Interviewer: The target is a TonB C-terminal domain-containing protein from the Klebsiella/Raoultella group.

Target sequence: MKIPIILLAVALAGCSARPVNTIKFPDRAYQYGVYGTVHVQYDVSNDGRIENIVVNDDDEGFFTKQIVNDMKHWRLEKGHPKKAQKLIVAFERDRVRAKGGFLEN

Starting binder: NPEVERFRGILYLFKIAAEQARDNPELKKQLLSLVRAYVREVLEEADDASPEDEAKLDNMIAQAIRIIRALQQ

A model of the two together, with the target as the first chain:
């Protein structure tokens, strides 16, 4: 359990915005040296929440659960609902990169 | 655990099939699809497994990934 890390991040956000909307590298994929790029489609609700997450090109299934779980914690500006937004997530050796809707917010 | 033994048996067959497919691009393509589906199933089983079974399933996943990499060469 990483309560101290979460508490530290919240304390830092008290002086600034909350942590940026992110997607972590899944532990098992990292352990096995599995890299890849997946295409994510999603909607944004009126409350700034992510809905209807679809990933169709995660062939081995290493990335989808992490993407869904992390994006459920994303918080975007309220009052700007959007449909069929696209995100490209690249899981690379030393970083996770995202392009598309995340970059266009 | 009968599911672990089933997955172990399937992996053994994939090892044999991958060697036989070495010089056959169409067979490699078909086998690659099957091994990828296998990894998805084993990952789902590992999520709900006991710690002992999880370790066995993780080892099978590691071997399946090596097969996938070999099929992509």
């Amino acid at each position: 359990m990483k309560i101290p890390i979460i508490l530290l991040a919240v304390a830092l956000a008290g002086c600034s915005a909350r942590p940026v909307n992110t997607i972590k590298f899944p532990d098992r994929a990292y352990q096995y040296g599995v890299y890849g790029t997946v295409h994510v489609q999603y909607d944004v609700s009126n409350d700034g929440r992510i809905e209807n997450i679809v990933v169709n090109d995660d062939d081995e299934g290493f990335f989808t659960k992490q993407i869904v779980n992390d994006m459920k914690h994303w918080r975007l500006e309220k009052g700007h609902p959007k449909k069929a937004q696209k995100l490209i997530v690249a899981f690379e050796r030393d970083r996770v990169r995202a392009k598309g809707g995340f970059l266009e917010n | 655990n009968p599911e672990v033994e089933r997955f172990r048996g399937i992996l053994y067959l994939f090892k044999i099939a991958a060697e036989q497919a070495r010089d056959n691009p169409e067979l490699k393509k078909q086998l690659l699809s099957l091994v990828r589906a296998y990894v998805r199933e084993v990952l789902e089983e590992a999520d709900d497994a006991s710690p002992e079974d999880e370790a066995k399933l993780d080892n099978m996943i590691a071997q399946a990934i090596r097969i996938i990499r070999a099929l992509q060469q």

Designer: Every structure and every effect on binding here is a computational prediction, not a measurement.

Interviewer: What is the verdict on R36Q with L43Q, in the binder's second helix?

Designer: Beneficial, as predicted, so this pair enters the parent sequence. Gln36 trades arginine's salt bridges with target Asp59 and Glu60 for a hydrogen bond to Glu60. Leu43 packed against target Gly61 and Phe62; Gln43 keeps Phe62 and hydrogen-bonds to Arg28 and the Glu60 backbone. Those bonds may outweigh losses elsewhere, but neither substitution earns the credit alone.

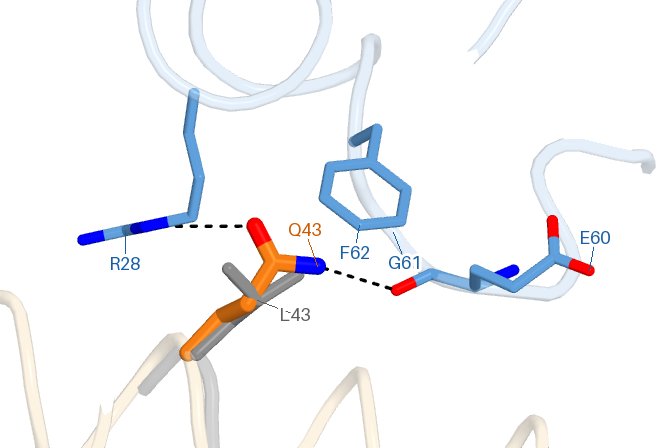
L43Q beside target Arg28, Glu60, Gly61 and Phe62, with the old side chain gray, the new one orange and the target's residues blue. These views use one predicted model apiece and draw its polar contacts as dashes; the text counts only contacts that most of the models share.

Interviewer: Suppose someone swaps in Q36Y and Q43Y. Is that an upgrade?

Designer: No, a large predicted downgrade, with no reliable binding pose. Both glutamines hydrogen-bond to target Glu60, and bulky rings may not fit in their place.

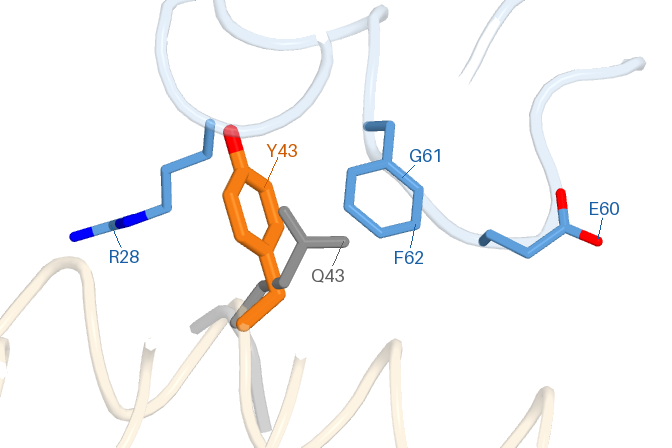
Q43Y near target Arg28, Glu60, Gly61 and Phe62.

Interviewer: Is binding better after D58L, in the third helix, or not?

Designer: It's predicted to be worse. Leucine keeps the backbone hydrogen bond to target Tyr32 but merely rests against Arg28, where aspartate forms a salt bridge. Losing that charge pairing is the likely cost.

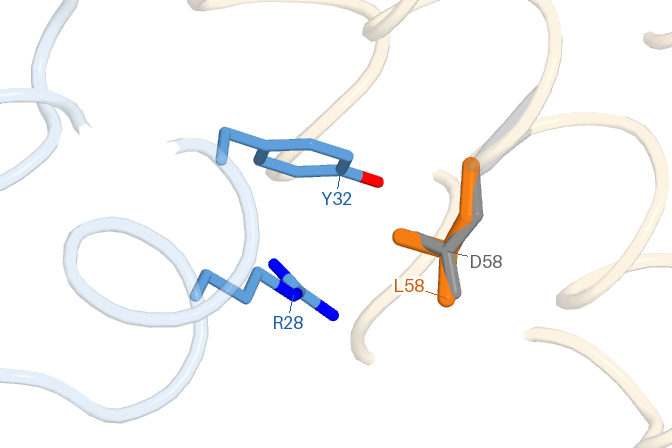
D58L with target Arg28 and Tyr32.

Interviewer: Is Q43W better, worse or the same as the parent sequence?

Designer: Far worse in the prediction, with no convincing placement. Tryptophan is probably too large for glutamine's spot among target Arg28, Glu60 and Phe62.

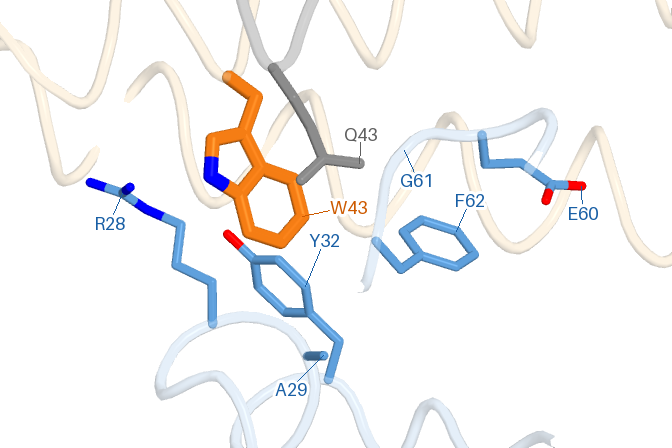
Q43W among target Arg28, Tyr32, Glu60 and Phe62.

Interviewer: Your verdict on Q43M?

Designer: Detrimental, by the computation. Methionine packs against target Arg28, Gly61 and Phe62, but glutamine's hydrogen bonds are gone. Contacts gained elsewhere don't compensate, which suggests that filling this space is not enough.

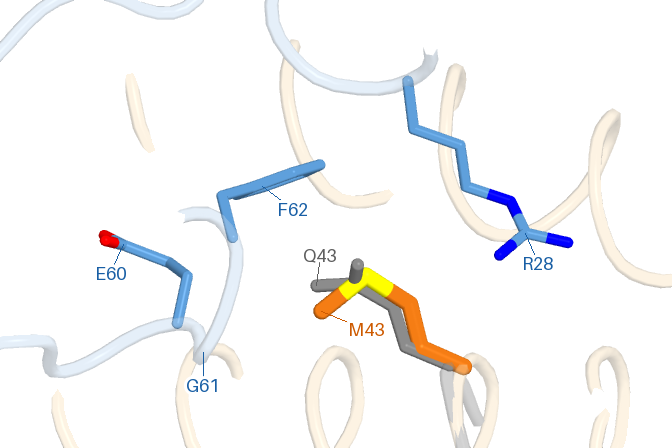
Q43M with target Arg28, Glu60, Gly61 and Phe62.

Interviewer: Would V39I with Q43H be an upgrade?

Designer: No, a steep predicted downgrade, and the pose becomes uncertain. Binder Val39 sits against target Glu60 and Phe62, where isoleucine may crowd, and histidine may miss glutamine's hydrogen bonds. Either could be responsible.

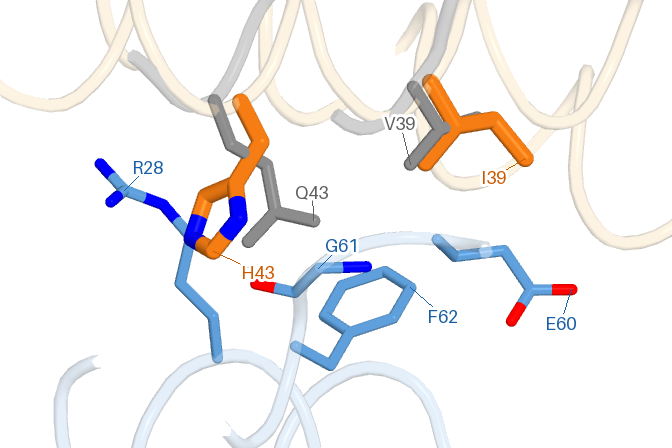
Q43H and V39I near target Arg28, Glu60, Gly61 and Phe62.

Interviewer: Is binding better after A37P and Q43N?

Designer: No, it's expected to be worse. The shorter Asn43 still hydrogen-bonds to target Arg28 and the Glu60 backbone, but binder Glu44 and Asp47 lose their salt bridges to target Lys65. Position 37 only grazes target Asp59 either way, though proline could strain the helix.

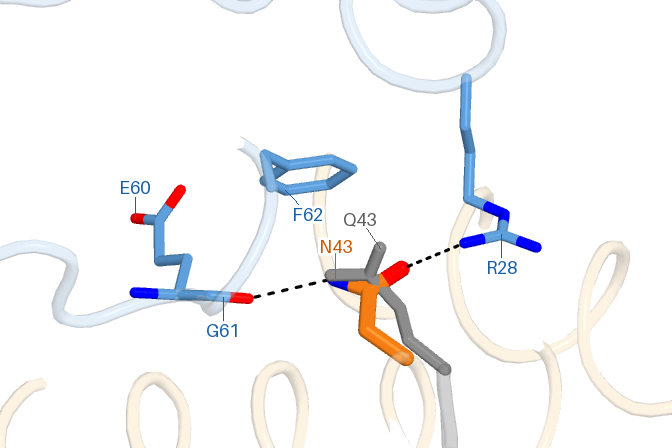
Q43N beside target Arg28, Glu60, Gly61 and Phe62.

Interviewer: How does R69L, in the third helix, compare with the parent sequence?

Designer: Worse, as modelled. Arg69 hydrogen-bonds to the backbone of target Tyr32 and Gly33. Leucine cannot donate such bonds and makes no lasting contact, while binder Gln43 also loses its bond to target Arg28.

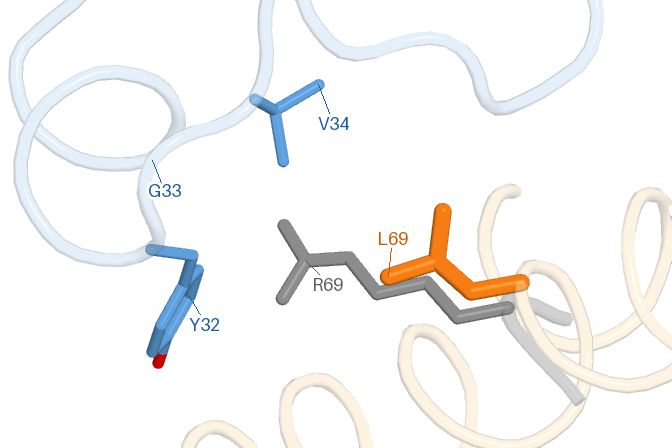
R69L near target Tyr32, Gly33 and Val34.

Interviewer: And the verdict on Q36Y alone?

Designer: Strongly detrimental in the prediction, leaving no dependable pose. Tyrosine here is enough to do that, perhaps because its ring cannot lie against target Asp59 and Glu60 as glutamine does.

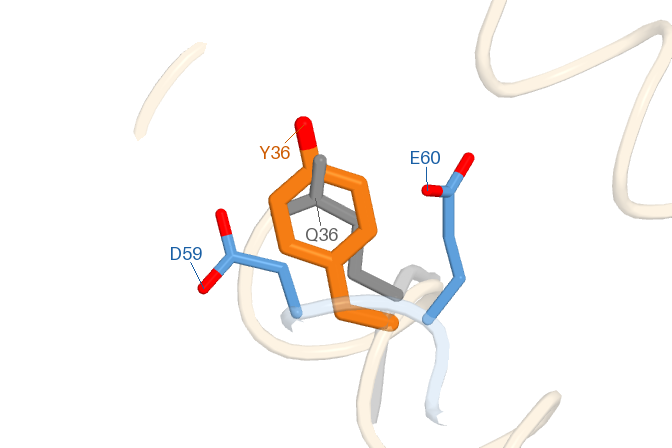
Q36Y beside target Asp59 and Glu60.

Interviewer: Suppose R69E goes in. An upgrade?

Designer: No, a major computed downgrade, without a settled pose. Like leucine, glutamate cannot donate arginine's hydrogen bonds to target Tyr32 and Gly33, and its negative charge may also repel their backbone oxygens.

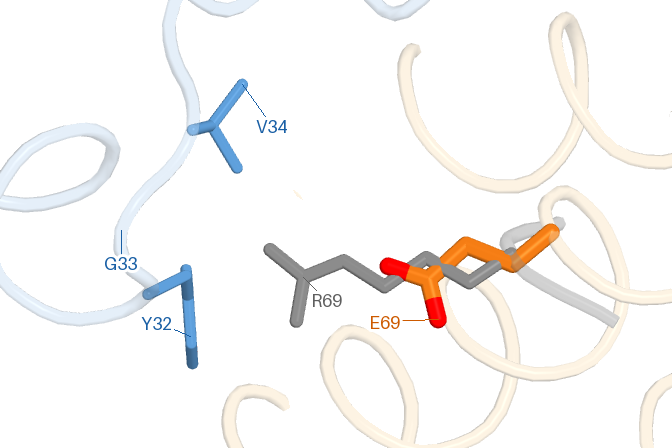
R69E near target Tyr32, Gly33 and Val34.

Interviewer: Does binding improve with Q43N and A62E, or not?

Designer: It's predicted to worsen. Asn43 again keeps glutamine's hydrogen bonds, and binder Glu62 packs on target Tyr32 as alanine does. However, binder Glu44 loses target Lys65, and binder Ile65 leaves Tyr32. Both asparagine variants lose that Glu44 salt bridge, hinting that length matters at 43, but neither isolates it.

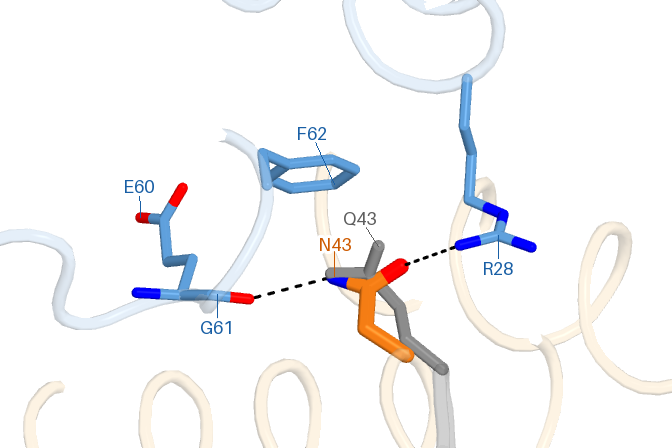
Q43N with target Arg28, Glu60, Gly61 and Phe62.

Interviewer: Is Q36Y with A46Q better, worse or the same?

Designer: Much worse, by prediction, with no trustworthy pose. Binder Ala46 only brushes target Arg28. Tyr36 has this effect by itself, so we learn only that Gln46 doesn't rescue it.

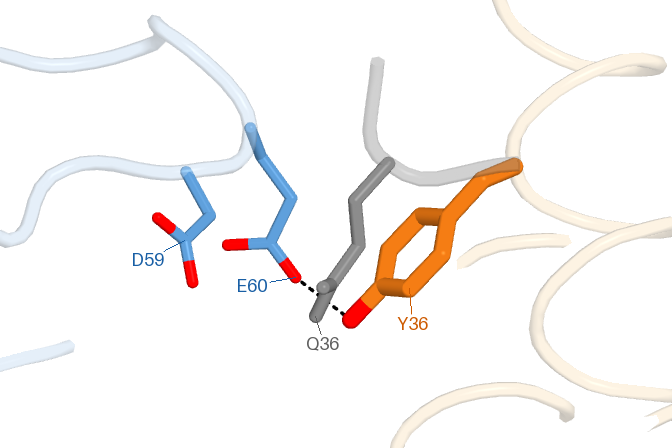
Q36Y near target Asp59 and Glu60.

Interviewer: Verdict on I65K, in the third helix?

Designer: Highly detrimental as computed, and no clear pose emerges. Binder Ile65 packs against target Tyr32 and Phe62. Lysine would put a charge on that aromatic patch, which probably needs a hydrophobic partner.

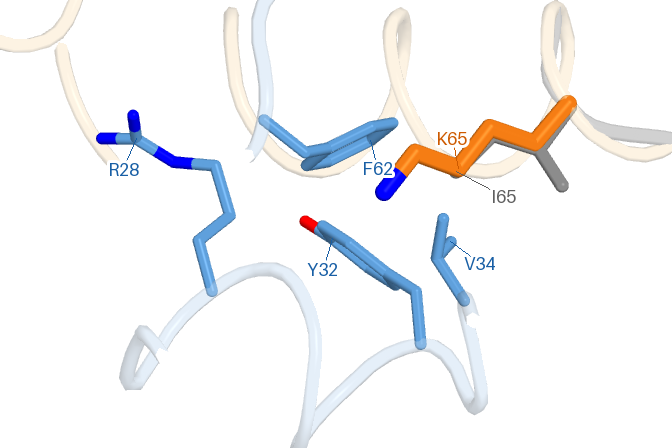
I65K laid onto the parent sequence's pose, with target Arg28, Tyr32, Val34 and Phe62.

Interviewer: Would swapping in Q43R and D58Q be an upgrade?

Designer: No, a severe predicted downgrade, with the placement left in doubt. Both original residues engage target Arg28. The pair brings a positive charge toward it and removes a negative one, so repulsion is plausible, though I can't apportion the effect.

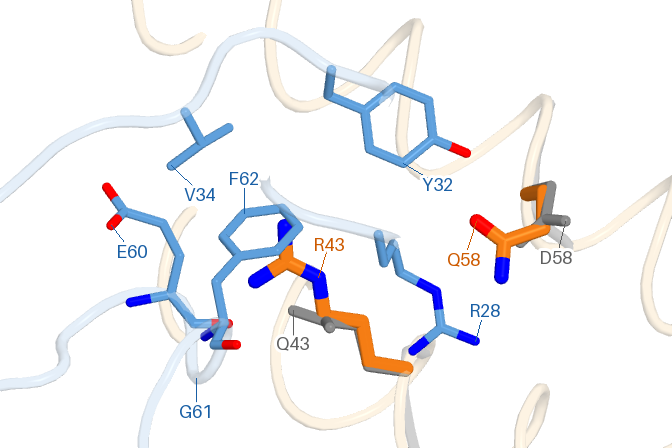
Q43R and D58Q laid onto the parent sequence's pose, with target Arg28, Tyr32, Glu60 and Phe62.

Interviewer: Is binding better after Q72K, near the binder's C-terminus?

Designer: Better, yes, in the prediction, and it joins the parent sequence. Gln72 has no persistent contact, whereas lysine forms a salt bridge with target Glu60. Binder Ile68 now packs on Glu60 too, although binder Ile65 leaves target Tyr32. The added charge pair likely explains the gain.

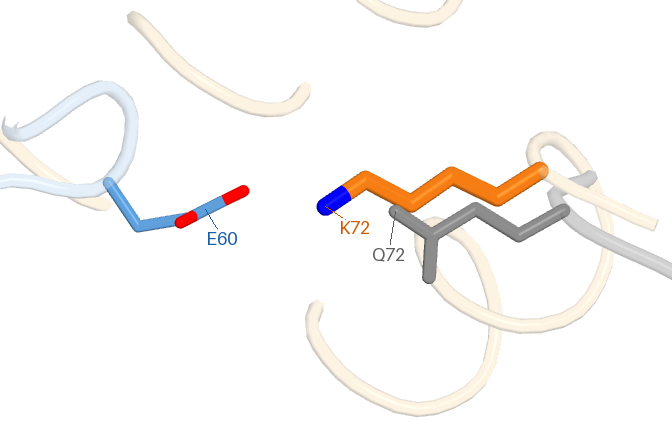
Q72K with target Glu60.

Interviewer: How does F7L with D58L compare with this parent sequence?

Designer: Far worse, as modelled, with no credible pose. Binder Phe7, in the first helix, has no regular contact with the target. Losing Asp58's salt bridge to target Arg28 is the likelier cause, but this step cannot separate them.

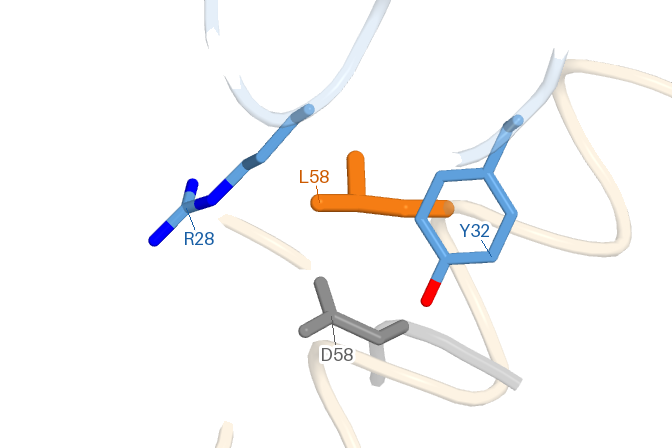
D58L near target Arg28 and Tyr32.

Interviewer: Then the verdict on D58L alone, with Lys72 now present?

Designer: Very detrimental by prediction, again without a reliable pose, so F7L isn't needed for the drop. Aspartate's pairing with target Arg28 seems important, though the contacts don't explain why leucine costs more than it did earlier.

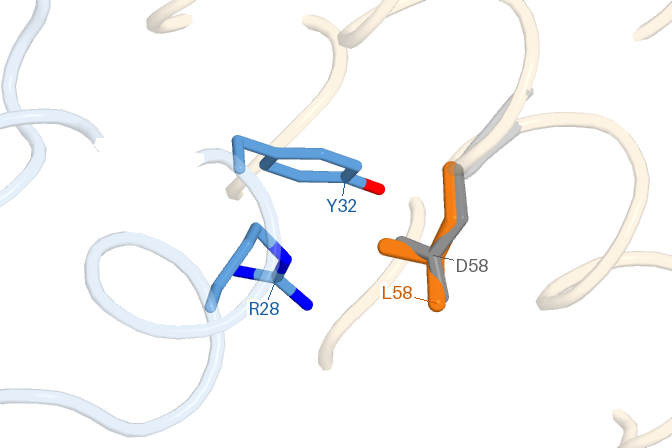
D58L laid onto the parent sequence's pose, with target Arg28 and Tyr32.

Interviewer: Suppose someone makes A62N. Is that an upgrade?

Designer: Yes, a predicted upgrade, and it is kept. Asparagine packs on target Tyr32 as alanine does, and binder Ile65 regains that ring. Meanwhile, binder Gln43 stops packing on target Arg28, and binder Asp58 loses its backbone bond to Tyr32. A snugger fit around the ring may help, but the contacts don't settle it.

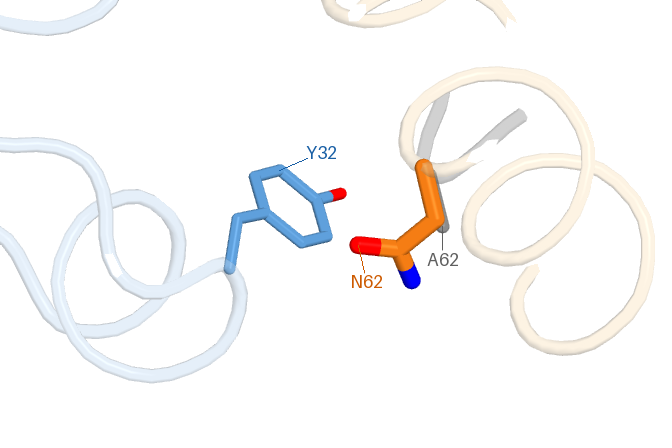
A62N against target Tyr32.

Interviewer: Which design comes out best overall?

Designer: The one carrying R36Q, L43Q, A62N and Q72K. It is predicted to bind far better than the start, with a confidently modelled interface.

Final binder: NPEVERFRGILYLFKIAAEQARDNPELKKQLLSLVQAYVREVQEEADDASPEDEAKLDNMINQAIRIIRALKQ

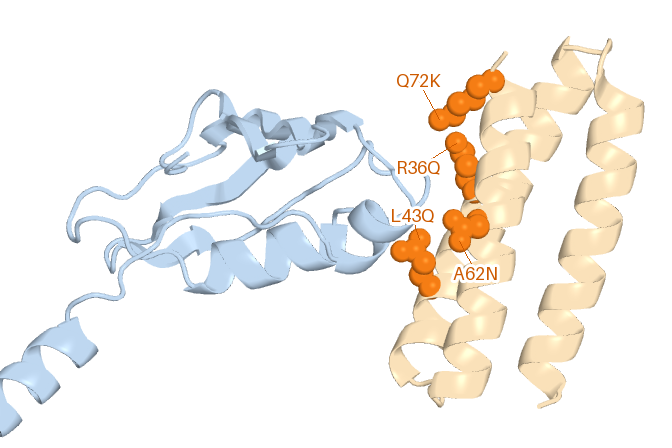
The whole final complex, with the target pale blue, the binder pale orange and the side chains that differ from the start as orange spheres.

Interviewer: So what does this target want from a binder?

Designer: The predictions favor a hydrophobic center surrounded by matched polar groups. Binder Val39, Ile61 and Ile65 cover the target's Tyr32 and Phe62 patch, with Asn62 against Tyr32. Acidic binder residues meet the target's positive charges: Asp47, Glu54 and Asp58 at Arg28, and Glu44 and Asp47 at Lys65. Around target Asp59 and Glu60, the favored binder residues are hydrogen-bonding Gln36, Arg40 and Gln43, plus positively charged Lys72. Arginine is also preferred at binder position 69, although its backbone bonds don't persist in the final model.

The predictions disfavor tyrosine at binder position 36, tryptophan or methionine at 43, leucine in place of the acid at 58, lysine at 65, and leucine or glutamate at 69.